Q: The target is the ribosomal silencing factor RsfS from Actinomycetota: MEAQEIVEIAAQAAAEKLATDISIIDVSSIFVITDYFMICSGQTGRQVQTIAENIEDKLRELKVRKIGLEGDKEKSWILLDFGAVIVHIFTQEQRNFYQLEKLWSDAPRRTWETG

The starting binder is a nanobody: QVQLVESGGGLVQAGGSLRLSCAVSGRTIDTFIFGWFRQAPGKEREFVAGIRGSTGLAYVADSAKGRFTISRDNAKNSVYLQMDSLKPEDTALYYCAALEAKPPFYLKGEEDADYWGQGTQVTVSS

The two are predicted to dock like this:
């Protein structure tokens, strides 16, 4: 499955669980295996976890398995590694604090539109 | 007390290979994000490759893509840079750097590093 298809499925799955500010960043010029980052927000650690679970479930149905997982105890941030696509899910507060997108400010990006 | 000690540098002919090692003491590597940086004479220090110690997620600079591989070995508490197809322009002092892992950082800018090694010289002759 192509990386663009994976990231769009992840974005749609995040939107289904009411993730906000879903951003897709083309990092293929920077990373060896990974082509896209998807970054999105939830309001609480519980929602962040629900978003992550739905993304993982949707991709598993299509035989795309997670190969890595990181996160903090409070679920204020979760990283899902699918190889070609890396997903970062934050509470809005932690996203505003860390501003992870700044590291790749020169990379092409788009906002995923819900609907 | 965290220390990073690079080794494996040396003189090699163009087209050759070297493996750099960064031995970490004081803490386990899964608590850090690591980067290899290099500084050629008269140039600014530049990012070469990075790896999250906890997951092994790796990324490389354009100049290293396809030729260099960053990796980790938890049992030896070490990070490595395998350099293949070396060119004279790869000649530089190579540094291992570490940033204490916290969500959600990646080490790419030298100003973000918490710890530095002293460097190991790589010289590629034509």
């Amino acid at each position: 499955m192509e990386a663009q298809e994976i990231v769009e499925i992840a974005a749609q799955a995040a939107a289904e669980k009411l993730a906000t500010d879903i951003s897709i960043i083309d990092v293929s010029s920077i990373f060896v295996i990974t082509d896209y980052f998807m970054i999105c927000s939830g309001q609480t650690g519980r929602q962040v976890q629900t978003i992550a679970e739905n993304i993982e479930d949707k991709l598993r149905e299509l035989k795309v398995r997670k190969i890595g997982l990181e996160g903090d105890k409070e679920k204020s941030w979760i990283l899902l590694d699918f190889g070609a696509v890396i997903v970062h899910i934050f509470t809005q507060e932690q996203r505003n604090f860390y501003q992870l997108e700044k590291l790749w400010s020169d990379a092409p990006r788009r906002t995923w539109e819900t609907g | 007390q965290v220390q990073l000690v690079e080794s494996g540098g040396g003189l090699v002919q163009a087209g050759g290979s070297l493996r750099l090692s960064c031995a970490v003491s004081g803490r386990t590597i899964d608590t850090f994000i690591f980067g290899w940086f290099r500084q050629a004479p008269g140039k600014e220090r530049e990012f070469v490759a990075g790896i999250r110690g906890s997951t092994g997620l790796a990324y490389v600079a354009d100049s290293a893509k396809g030729r260099f591989t960053i990796s980790r070995d938890n049992a030896k508490n070490s990070v490595y840079l395998q350099m293949d197809s070396l060119k004279p322009e790869d000649t530089a002092l190579y540094y291992c750097a570490a940033l204490e892992a916290k969500p959600p950082f990646y080490l790419k800018g030298e100003e973000d590093a918490d710890y530095w090694g002293q460097g190991t010289q790589v010289t590629v002759s034509s």

How does it sit on the target?

A: The predictions give it no reliable placement. All structures and binding effects here are computed, not measured. Residues are numbered sequentially along each chain, not by an antibody scheme.

Q: One variant pairs binder mutations R52→H in CDR2 and Y106→H in CDR3, where neither old residue has a known contact. Is that an upgrade?

A: No, a predicted downgrade. The placement remains uncertain, so contacts offer no explanation.

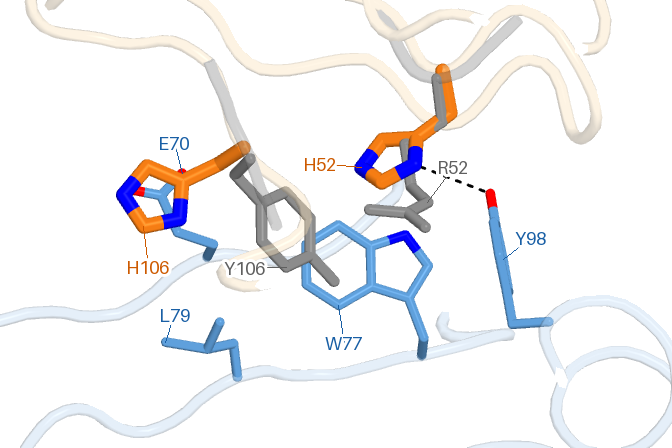
R52→H and Y106→H with the old binder overlaid on the new pose, showing old side chains in gray, new in orange, and target E70, W77, L79 and Y98 in blue. Here and below, any dashes link polar atoms that lie close in one sampled model; the description keeps to bonds found in a majority of the models.

Q: What's the likely effect of F105→Y, adding a hydroxyl to a CDR3 ring with no established partner?

A: Likely a loss in binding against the start. No dependable pose emerges to show why.

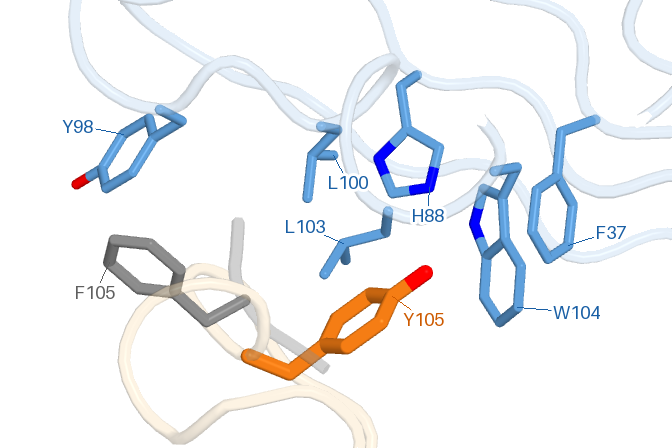
F105→Y with target F37, H88, Y98 and W104.

Q: What would you expect from Y59→F in CDR2 with Y106→F, two more positions without defined contacts?

A: Probably weaker binding. Both rings lose a hydroxyl, but with the binder still unplaced, neither loss can be singled out.

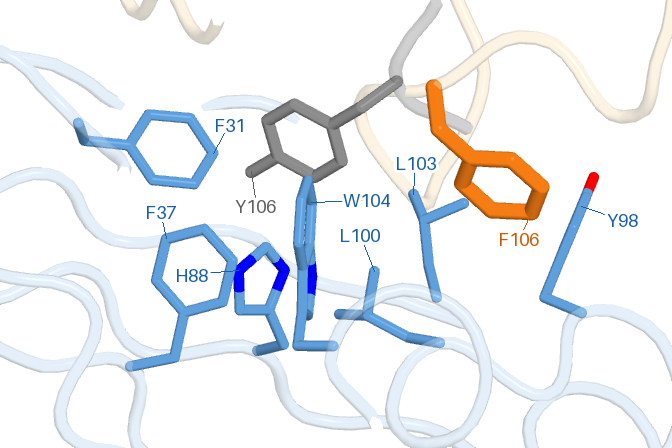
Y106→F with target F31, F37, H88 and W104.

Q: Is Y59→W with P104→Y in CDR3 an upgrade? Neither original residue has a clear partner.

A: No, a computed downgrade. The larger side chains bring no convincing pose.

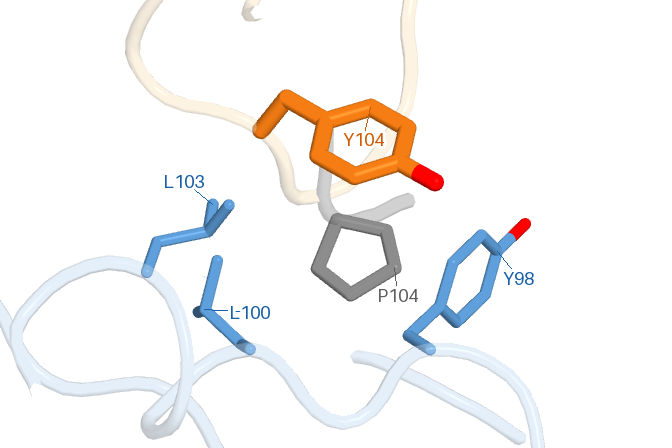
P104→Y with target Y98, L100 and L103, the old binder overlaid on the new pose.

Q: What's the likely effect of L57→Y in CDR2 with P104→T, again with no contacts to go on?

A: Likely a loss. Replacing proline may loosen CDR3, but that is a guess, since two residues change and the pose is unresolved.

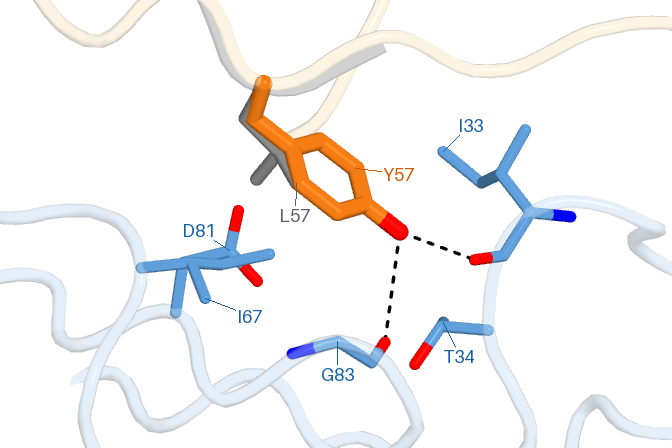
L57→Y with target I33, T34, I67 and D81, the old binder overlaid on the new pose.

Q: What should Y106→L with K108→Y do? Neither CDR3 residue has an assigned contact.

A: Probably weaken binding. This variant also finds no settled position.

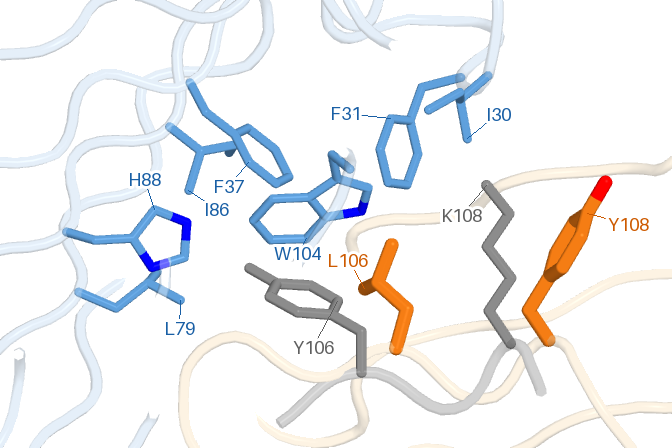
Y106→L and K108→Y with target I30, F31, F37, H88 and W104.

Q: Is Y106→S alone an upgrade, swapping that unplaced ring for a small polar group?

A: No, a predicted downgrade, still without a trustworthy pose. A hydroxyl alone apparently cannot stand in for tyrosine.

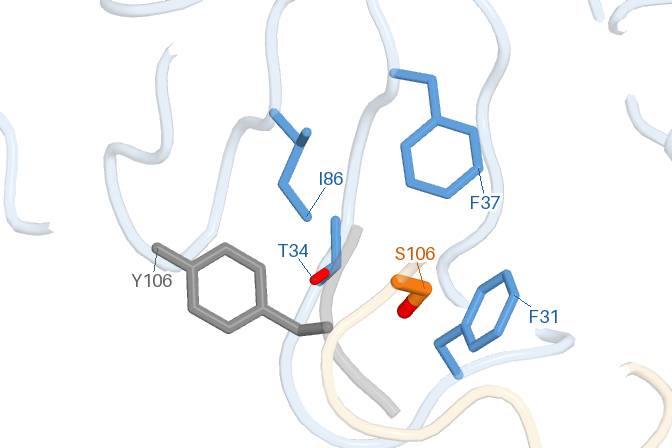
Y106→S with target F31, T34, F37 and I86, the old binder overlaid on the new pose.

Q: What's the likely effect of Y106→R, putting a long, charged side chain there?

A: Likely a loss, with the placement still unclear. Histidine, phenylalanine, leucine, serine and arginine have all fared worse than the start, which suggests a preference for tyrosine, though only the last two were tried alone.

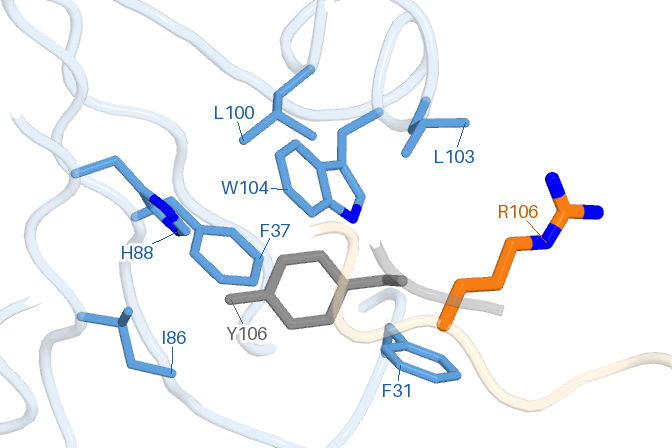
Y106→R with target F31, F37, H88 and W104.

Q: What would you expect from F32→A in CDR1 with K108→I? Neither old side chain has a known partner.

A: Probably stronger binding, and this becomes the best design so far. A credible pose appears, with binder I108 against target L103 and binder A32 making no consistent contact. Isoleucine plausibly suits that leucine better than charged lysine does, while losing the phenylalanine might let the loops rearrange. Either mutation, or both, could be responsible.

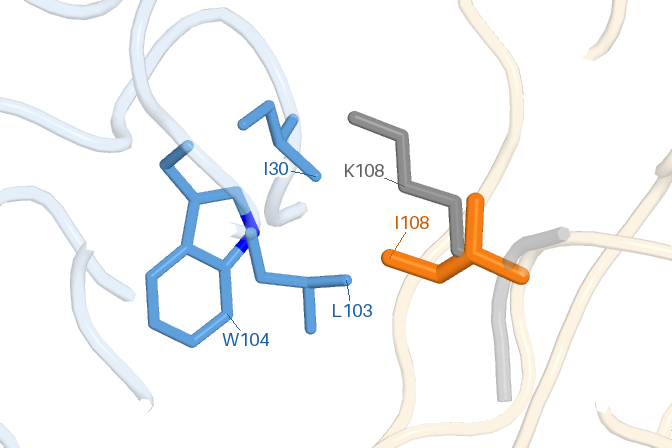
K108→I with target I30, L103 and W104.

Q: Building on that pair, is P103→R in CDR3 an upgrade? The proline rests on target W77.

A: No, more of a sidegrade in the predictions, so proline stays. The arginine lies against target Y98 instead, and binder T55 loses its packing with target E70. The new contact may roughly offset those lost.

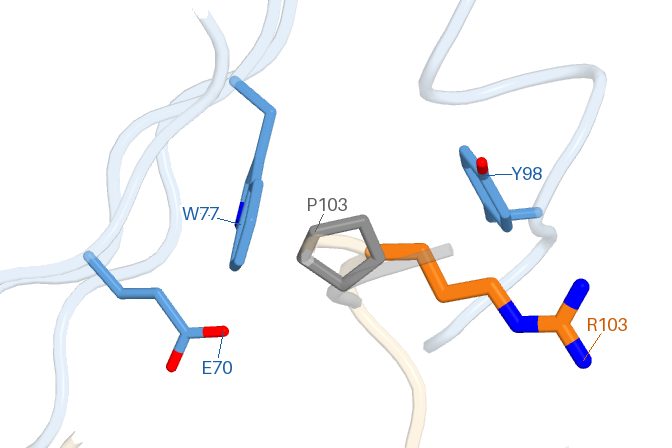
P103→R with target E70, W77 and Y98.

Q: What's the likely effect of S54→K in CDR2 with F105→T? The serine touches and hydrogen-bonds to target E70, and the phenylalanine leans on target Y98.

A: Likely a large gain, and both mutations carry forward. Binder K54 lies along E70 without the hydrogen bond, T105 only grazes target L100 and L103, and binder T55 picks up target G68. A positive charge near the glutamate may help, though no salt bridge from K54 is predicted. A smaller residue at 105 may also let CDR3 seat better. The two effects cannot be separated.

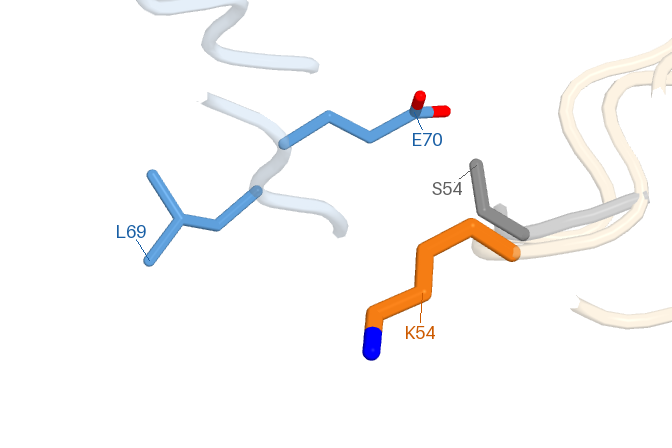
S54→K with target L69 and E70.

Q: What should R52→W with T105→R do? Binder R52 forms a salt bridge with target E70 and packs against it and L79, while T105 just brushes target L100 and L103.

A: Probably weaken binding greatly, so neither is kept. The pose shifts, with W52 retaining only L79 and R105 reaching target Y98. Binder T55 loses its G68 contact and its hydrogen bond to E70, and binder V60 leaves target V32. Binder K54 gains a salt bridge with E70 and I108 picks up target L103, apparently without making up the difference. Losing the arginine's charge pairing is a plausible cause, but the longer side chain at 105 could contribute.

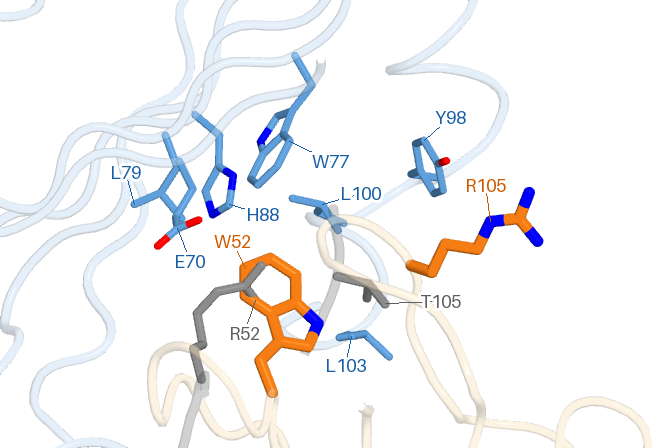
R52→W and T105→R with target E70, W77, L79 and Y98.

Q: Is L57→I an upgrade? The leucine sits against target F31 and I86.

A: Yes, a large predicted upgrade, and it joins the best design so far. Isoleucine keeps both contacts and adds target L79 and D81. Binder K65 now touches target S29 and hydrogen-bonds to its backbone, and I108 meets target L103, although V60 loses its packing with target V32. Leucine and isoleucine are the same size, so shape is the likely reason: branching nearer the backbone seems to fit this mostly hydrophobic patch better.

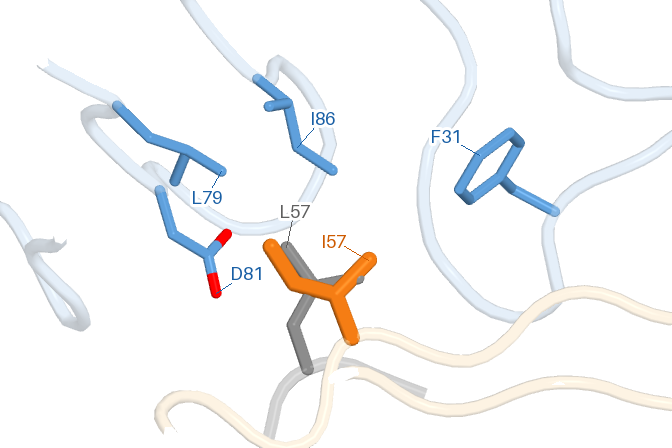
L57→I with target F31, L79, D81 and I86.

Q: What's the likely effect of A58→T next door? The alanine's backbone hydrogen-bonds to the backbone of target V32.

A: Likely a large loss, so alanine stays. The hydrogen bond disappears, the threonine only skims target F31 and V32, and binder K65 no longer packs against target S29. The bulkier side chain may keep the two backbones from pairing.

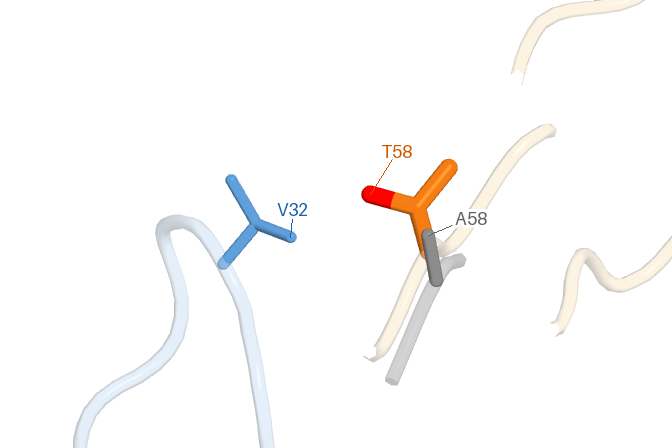
A58→T with target V32.

Q: What would you expect from K54→R with P104→A? The lysine lies against target E70, and the proline nestles among target W77, F90 and Y98.

A: Probably much weaker binding, and the pose is no longer reliable. Arginine preserves the charge, whereas alanine gives up a rigid ring that fits among aromatic side chains. That makes the proline's removal the likelier cause, though neither mutation is tested alone.

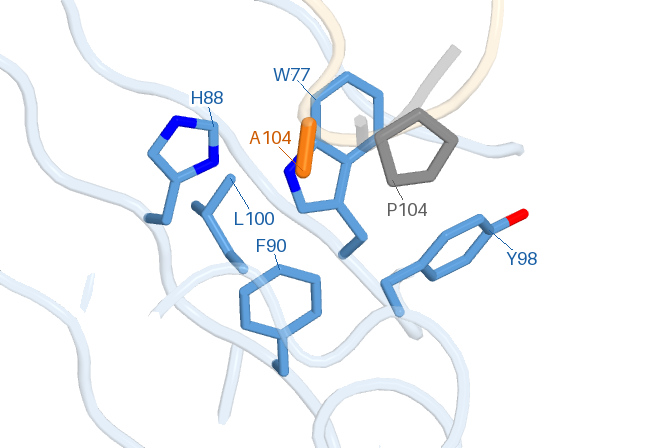
P104→A with target W77, F90 and Y98.

Q: Which design comes out best overall?

A: The one carrying F32→A, S54→K, L57→I, F105→T and K108→I. It has a confidently modelled interface and is predicted to bind far better than the start.

Its sequence is: QVQLVESGGGLVQAGGSLRLSCAVSGRTIDTAIFGWFRQAPGKEREFVAGIRGKTGIAYVADSAKGRFTISRDNAKNSVYLQMDSLKPEDTALYYCAALEAKPPTYLIGEEDADYWGQGTQVTVSS

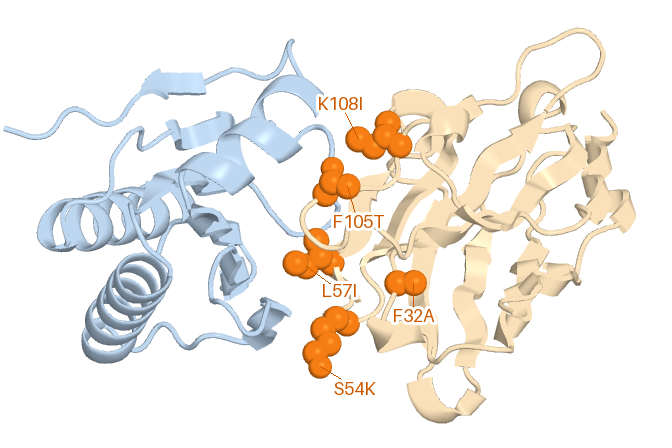
The final complex, with the target in pale blue, the binder in pale orange and side chains that differ from the start as orange spheres.

Q: What does this target want from a binder?

A: The predictions favor covering its hydrophobic surface while meeting the charge of target E70. In CDR2, binder R52 supplies the salt bridge to that glutamate, T55 a hydrogen bond and K54 a nearby positive side chain. Isoleucine suits binder position 57, against target F31, L79, D81 and I86.

They also favor close backbone contact with the target loop from S28 to V32. A small residue at binder position 58 pairs with target V32, and framework V60 pairs with target I30. Binder Y59 covers target I30 and F31, while framework K65 hydrogen-bonds to the backbone of target S28 and S29.

In CDR3, they favor proline at 104, among target W77, F90 and Y98, with binder K102 and the more tolerant position 103 alongside. Binder Y106 packs against target F31, F37, H88, L100, L103 and W104 and hydrogen-bonds to H88, which may explain why both its ring and its hydroxyl seem useful. A hydrophobic residue at 108 meets target L103 and W104. Small residues at binder positions 32 and 105 accompany predicted gains, though only in paired mutations.

The clearest things to avoid are threonine's extra bulk at 58 and replacing Y106. Removing R52 or P104 also looks risky, with the caveat that each was only changed alongside another residue.